The target was a TIGR02444 family protein from Pseudomonas.

Target sequence: MCLLLCGAWLEQRGVAYTFERVQALQLLARPWRTQVVEPLRQVRVQWRTMAQQDTQLASLRERVKTLEMEAERALLMRLETLAQAWPINEGVGQYGWLEGLATEAANLDHDALQRLRVVVANT

Starting minibinder sequence: LDEFLRFLEDNDDLSMDEFISKLASYISNNRDLSLTDYFAMFYFFFRRFGGSLETQVSALRSFRRRLRQ

The two are predicted to dock like this:
């Protein structure tokens, strides 16, 4: 989610899409996503079914969802700081950010990659 | 922005297309939004309609299409 939102935001700002800039965002995002965001997400996912049967666990799961959101927000702040150095209105009307960043996100999920190809082909 | 976010939260009967239209309209009129402002707005969208990769890409492509260029 964070990289895709960043891509949409960069497109709106008219920041020119380059491979170097995509790599910089990914290198910044990868350790935070792997070490902070993804562990919280996995706990939230694992607790979904059990929380339906346990109100105390449901309460704890809501707190985990909040931490995950805060971790994603923190990542976005870091991405924005990195992107502040890039000129705006340089690539007005240029696309490629969303598709380029979505490809990286999909590399971790074969089924998601296949669904993404269908969405791109049909739109 | 806080008033717009409250509007999105309070209007829980918006369809997916209506929600995206409201986001695109607001962002078209507010060009200096931060990336965290985008997160705040889209967080409510994905909480309601699901956050799968397919949903994210479809929603963001629809959003992009609705923006003025």

All structures and binding outcomes described here were predicted by computation, and none was measured experimentally.

## Step 1

The starting design, the initial reference, received L35->Q, F42->Y, L60->E and R64->K. In binder helix 3, L35 lay against target C6, W9, L76 and E80, and F42 against target L5. In helix 4, L60 contacted target L4 and L98, while R64 formed salt bridges with target E11 and E99.

Predicted binding was greatly reduced, and no reliable complex was obtained. Placing polar or charged groups against largely hydrophobic surfaces was a plausible cause, although the individual effects could not be separated.

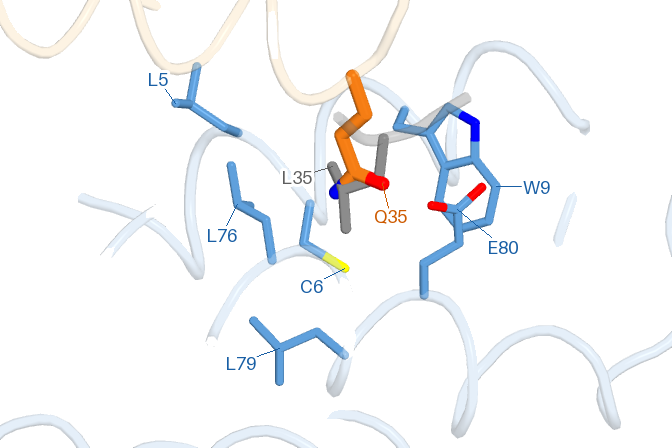
L35->Q near target C6, W9, L76 and E80, with the old side chain in gray, the new one in orange and target residues in blue. These views use one predicted model apiece and draw its polar contacts as dashes; the text follows the consensus of the predictions, so the two can differ.

## Step 2

L60->F was tested alone, enlarging the binder side chain that contacted target L4 and L98.

The substitution was predicted to be neutral and was not retained. F60 kept those contacts and also reached target L5 and A8. The site appeared to have room for a ring, but the added contact brought no evident gain.

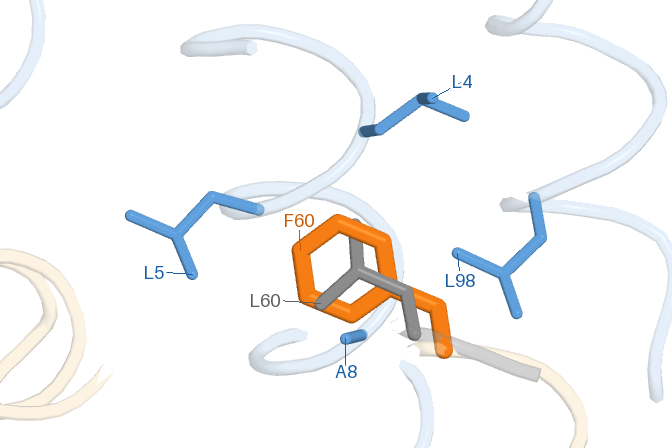
L60->F beside target L4, L5, A8 and L98.

## Step 3

L53->Y, V57->R and L60->V were combined in binder helix 4. L53 had rested on target A105, A106 and A112, V57 on target L116, and L60 on target L4 and L98.

Predicted binding was reduced, and the binder's placement became uncertain. A charge beside target L116, a bulkier residue at 53 or a shorter one at 60 could each have disturbed this nonpolar face.

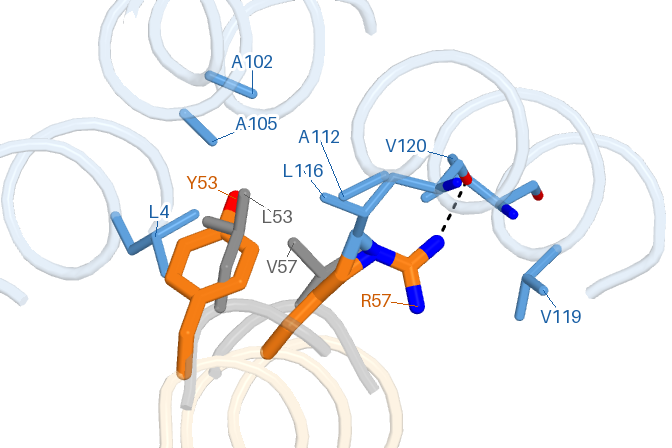
L53->Y and V57->R near target A105, A112 and L116.

## Step 4

The substitutions were L35->F, F39->Y, Q56->L and V57->F. Binder L35 contacted target C6, W9, L76 and E80, and F39 sat among target M1, L5, M69, E72, R73 and L76. Q56 hydrogen-bonded to the backbone of target M1, and V57 touched target L116.

The set was predicted to be strongly deleterious, and no dependable binding mode emerged. Extra bulk at already enclosed positions may have prevented the helices from seating.

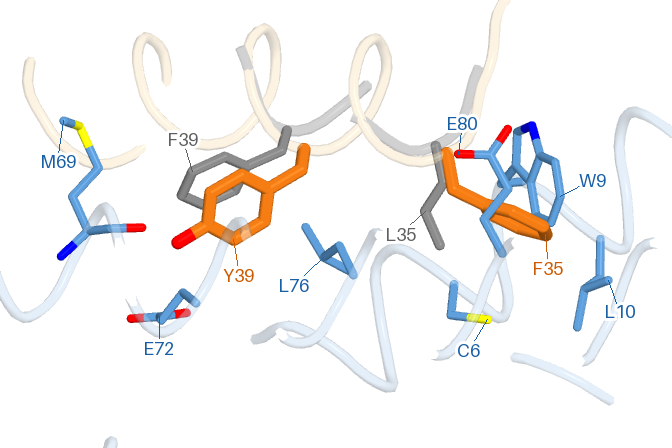
F39->Y and L35->F, overlaid on the earlier design's pose, near target C6, W9, M69, E72 and L76.

## Step 5

Y38->W changed a residue in binder helix 3 that lay against target W9.

Predicted binding improved, and this variant became the reference. W38 retained the contact with target W9 and extended to L5, A8 and Q12, while binder L60 also reached target L5. The broader indole ring probably covered more of this target helix than tyrosine could.

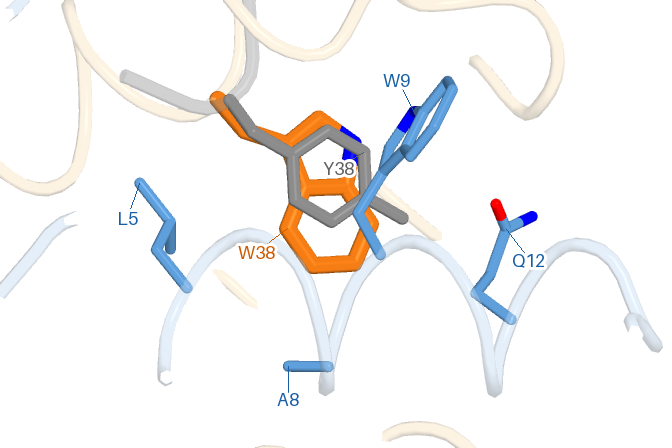
Y38->W beside target L5, A8, W9 and Q12.

## Step 6

R31->L, V57->A and L60->F were introduced together. Binder loop residue R31 only grazed target Q12, V57 contacted target L116, and L60 contacted target L4, L5 and L98.

The combination was predicted to be deleterious. L31 remained marginal, A57 made no persistent contact, and F60 kept target L4 and L5 but lost L98. Binder T36 and R61 also lost their respective interactions with target M77 and E99. Since L60->F had been neutral on the starting design, the shortening at 57 was a reasonable suspect, though it was not isolated.

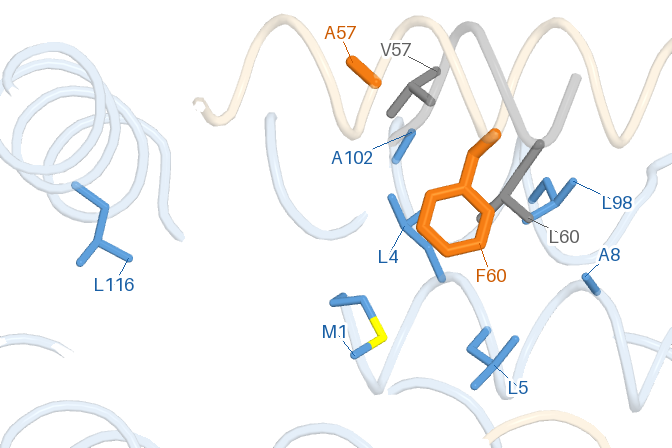
L60->F and V57->A near target L4, L5, L98 and L116.

## Step 7

S58->M lengthened a side chain in binder helix 4 that only brushed target V119.

Predicted binding was unchanged, and serine was kept. M58 was equally peripheral, suggesting that the added hydrophobic surface had little to bury against.

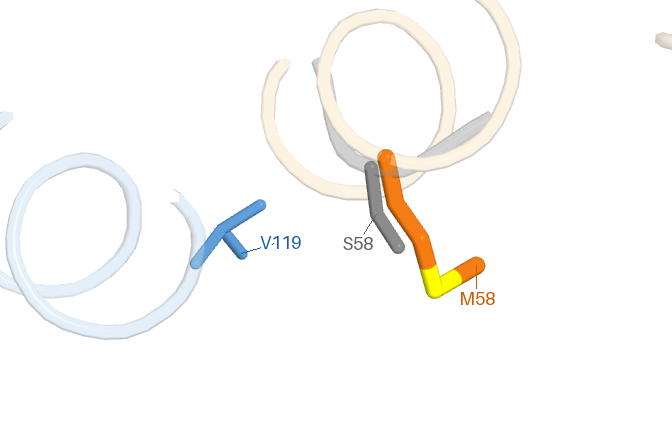
S58->M near target V119.

## Step 8

A40->D in binder helix 3 was combined with F63->V and L67->I in helix 4. Neither A40 nor F63 had lasting contact with the target, while L67 touched target Q12.

The set was predicted to be beneficial, and all three substitutions entered the reference. D40 formed a salt bridge with target R73, V63 remained off the interface, and I67 still touched target Q12. Binder L60 additionally reached target A8. The new charge pair offered a likely explanation, but repacking of helix 4 could also have contributed.

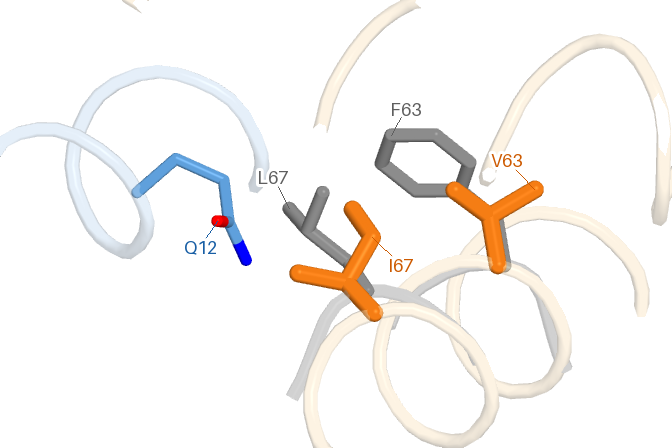
L67->I and F63->V, shown with target Q12.

## Step 9

L60->Y replaced the binder leucine that now contacted target L4, L5, A8 and L98.

No appreciable change in binding was predicted, and the reference was kept. Y60 had the same partners, while binder L53 lost its packing against target A105 and A106, and E54 its packing against target R115. As with phenylalanine, the ring appeared to be accommodated without net benefit.

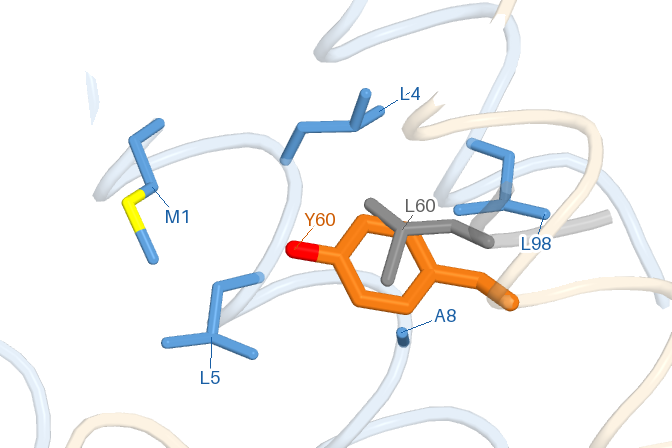
L60->Y beside target L4, L5, A8 and L98.

## Step 10

R61->A truncated an arginine in binder helix 4. In the reference, it formed a salt bridge with target E99, hydrogen-bonded to target T123 and the V120 backbone, and lay against target L98, V120 and T123.

The substitution was predicted to be neutral and was not adopted at this step. A61 touched only target T123. The arginine's interactions evidently added little, perhaps because they were offset by the cost of desolvating and ordering a long charged side chain.

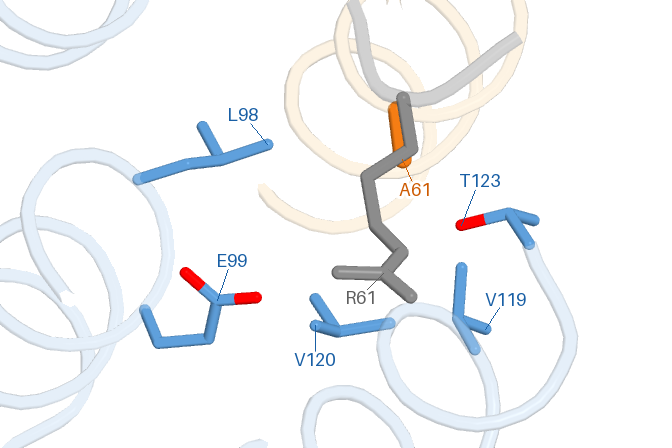
R61->A near target L98, E99, V120 and T123.

## Step 11

T36->E, Q56->Y and R64->I were tested together. Binder T36 contacted target R73 and M77. Q56 lay against target M1 and L4 and hydrogen-bonded to the M1 backbone. R64 paired with target E11 and E99 and touched Y95.

Predicted binding was sharply reduced. E36 gained a salt bridge with target R73 but lost M77, and Y56 kept only its packing against target M1. I64 shifted to target A8 and Q12, and binder R68 lost target Y95. Removing the positive charge between the target glutamates may have outweighed the new pair, although the other substitutions could have shared responsibility.

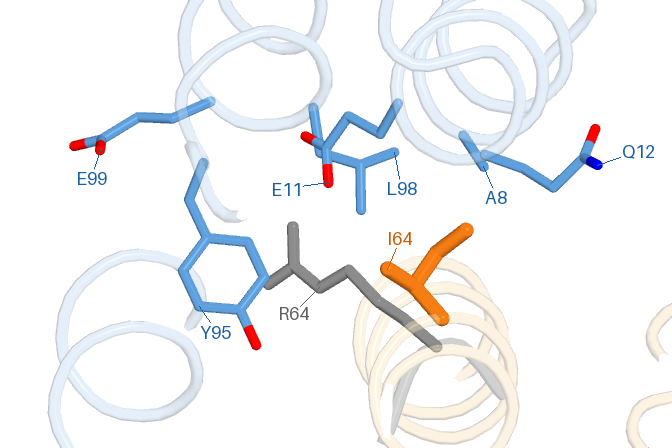
R64->I near target A8, E11, Q12, Y95 and E99.

## Step 12

The next variant carried F42->M, R61->I and I67->T. Binder F42 rested on target L5, R61 engaged target L98, E99, V120 and T123, and I67 contacted target Q12.

These substitutions were predicted to be highly deleterious. M42 still reached target L5, I61 contacted only target V120, and T67 scarcely touched target Q12. Given the tolerance of alanine at 61, loss of the arginine alone was an unlikely cause. Poorer packing at 42 or 67, or an ill-fitting branched residue at 61, was more plausible.

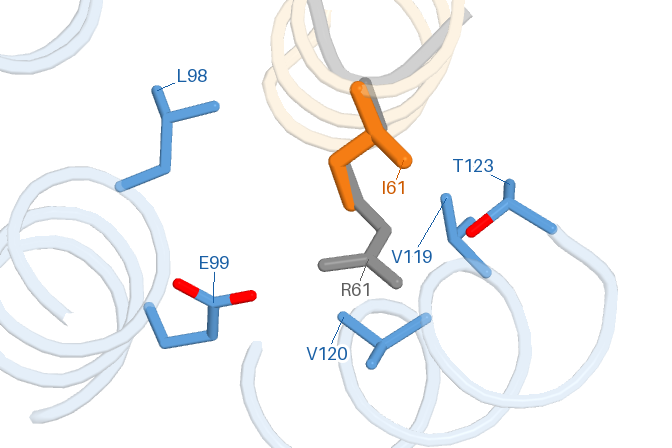
R61->I near target L98, E99, V120 and T123.

## Step 13

Binder loop substitutions R31->N and L33->I accompanied F39->M and R61->N. R31 had no stable target partner, and the L33 backbone hydrogen-bonded to target W9. F39 sat among target M1, L5, M69, E72, R73 and L76, while R61 engaged target L98, E99, V120 and T123.

A reduction in binding was predicted. N31 stayed clear of the target, I33 preserved the hydrogen bond, M39 lost target M1, and N61 touched only target T123. Flexible methionine may have filled the site at 39 less well than phenylalanine, but this was not tested separately.

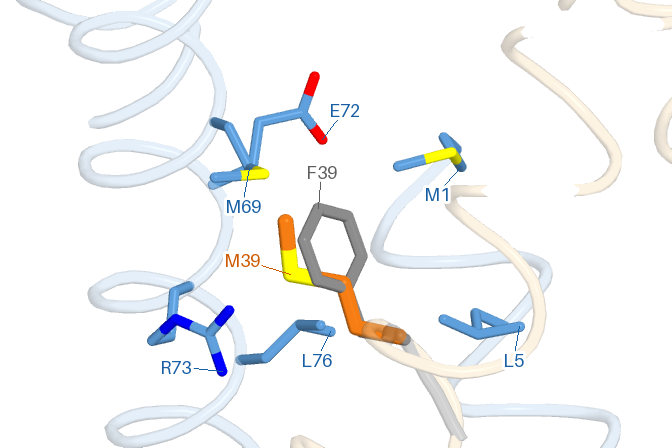
F39->M among target M1, L5, M69, E72, R73 and L76.

## Step 14

L60->V alone shortened the binder side chain in contact with target L4, L5, A8 and L98.

Predicted binding was greatly reduced. V60 retained only target L98, while binder W38 lost target L5, Q56 lost target L4, and L53 lost target A105. New contacts elsewhere, including binder V57 with target L4, did not compensate. Because leucine, phenylalanine and tyrosine were all tolerated, valine was probably too short to span this site.

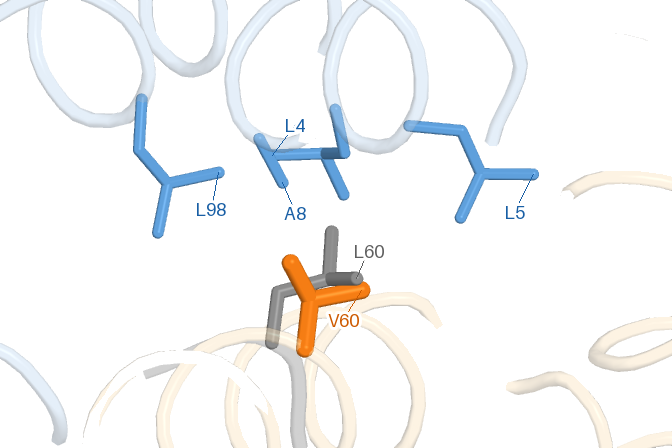
L60->V near target L4, L5, A8 and L98.

## Step 15

L33->I, L35->R, F46->L and R61->E were combined. The backbones of binder L33 and L35 hydrogen-bonded to target W9 and E80, respectively, and L35 also nestled among target L5, C6, W9 and L76. F46 contacted target M1, and R61's partners included target E99.

The predicted effect was severely deleterious, and the complex could not be modelled with confidence. Arginine at 35 would have placed a charge in a mostly nonpolar pocket, and glutamate at 61 could have repelled target E99. Either or both may have contributed.

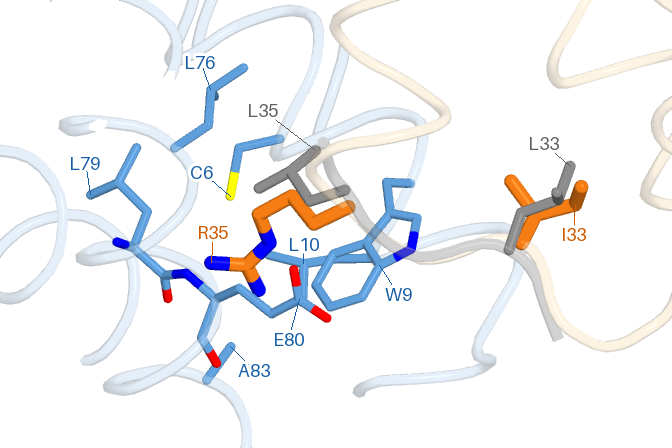
L35->R and L33->I, overlaid on the earlier design's pose, near target C6, W9, L76 and E80.

## Step 16

This step introduced F42->M, E54->Y, Q56->Y and R64->H. Binder F42 contacted target L5, and E54 paired with target R115 and touched V119. Q56 engaged target M1 and L4, and R64 formed salt bridges with target E11 and E99.

Predicted binding was much reduced. M42 only skimmed target L5, Y54 disengaged, and Y56 retained only target M1. H64 hydrogen-bonded to target E11 and touched A8 and L98, but formed no salt bridge. Binder F39 and F46 also lost target M1. Lost charge pairing and looser packing probably acted together.

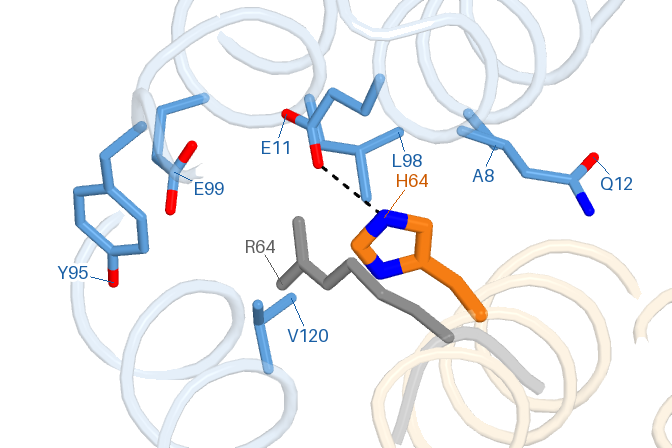
R64->H near target A8, E11, L98 and E99.

## Step 17

N29->R, Y43->R, L60->Y and R61->A were applied together. N29, in binder helix 2, had no persistent target contact, and Y43 lay against target M69. L60 contacted target L4, L5, A8 and L98, and R61 engaged target L98, E99, V120 and T123.

Predicted binding improved, and all four substitutions were retained. R29 remained off the interface, R43 and Y60 kept their predecessors' partners, and A61 only grazed target L98 and T123. Binder Q56 lost its hydrogen bond to the target M1 backbone. L60->Y and R61->A had each been neutral alone, pointing to the new arginines or to a combined effect, but the contacts did not explain the gain.

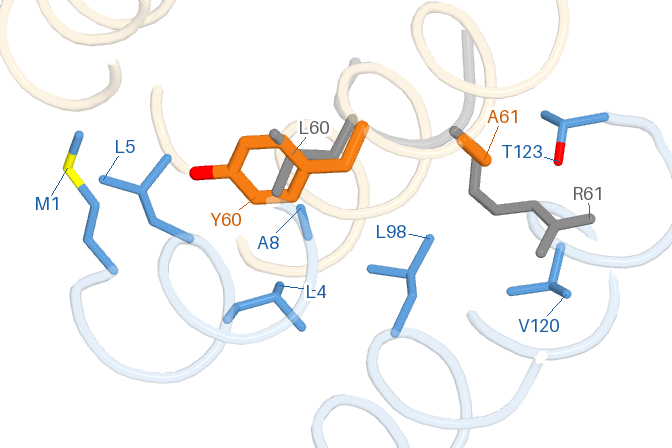
L60->Y and R61->A near target L4, L5, A8, L98 and T123.

## Final design and target preferences

The step 17 variant was the best overall, with a confidently modelled interface and greatly improved predicted binding relative to the start. It carried N29->R, Y38->W, A40->D, Y43->R, L60->Y, R61->A, F63->V and L67->I.

Final sequence: LDEFLRFLEDNDDLSMDEFISKLASYISRNRDLSLTDWFDMFRFFFRRFGGSLETQVSAYASVRRRIRQ

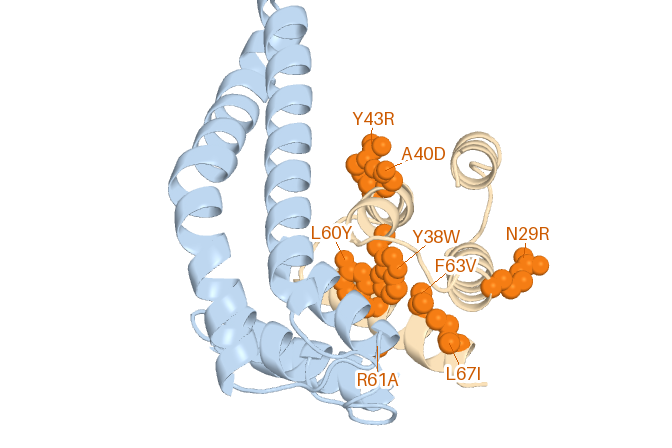
The final complex, with the target in pale blue, the binder in pale orange and side chains that differ from the start as orange spheres.

The predictions favored hydrophobic coverage of the target's N-terminal helix and adjoining surfaces by binder helices 3 and 4. Single substitutions gave the clearest evidence. Tryptophan was preferred to tyrosine at binder position 38, against target L5, A8, W9 and Q12. Position 60, facing target L4, L5, A8 and L98, accepted leucine or an aromatic ring but not the shorter valine. Methionine at 58 added nothing, and alanine served as well as arginine at 61.

Evidence from combined substitutions was less direct. It favored keeping binder L35 against target C6, W9 and L76, F39 against target M69 and L76, F42 against target L5, and V57 against target L116. Around this core, the predictions favored complementary charges: binder D40 with target R73, E54 with target R115, and R64 with target E11 and E99. The changes to avoid, on these predictions, were polar or charged groups in the nonpolar sites at 35 and 57, a short or acidic side chain at 60, extra bulk at 35 and 39, and loss of the charge pairing at 64.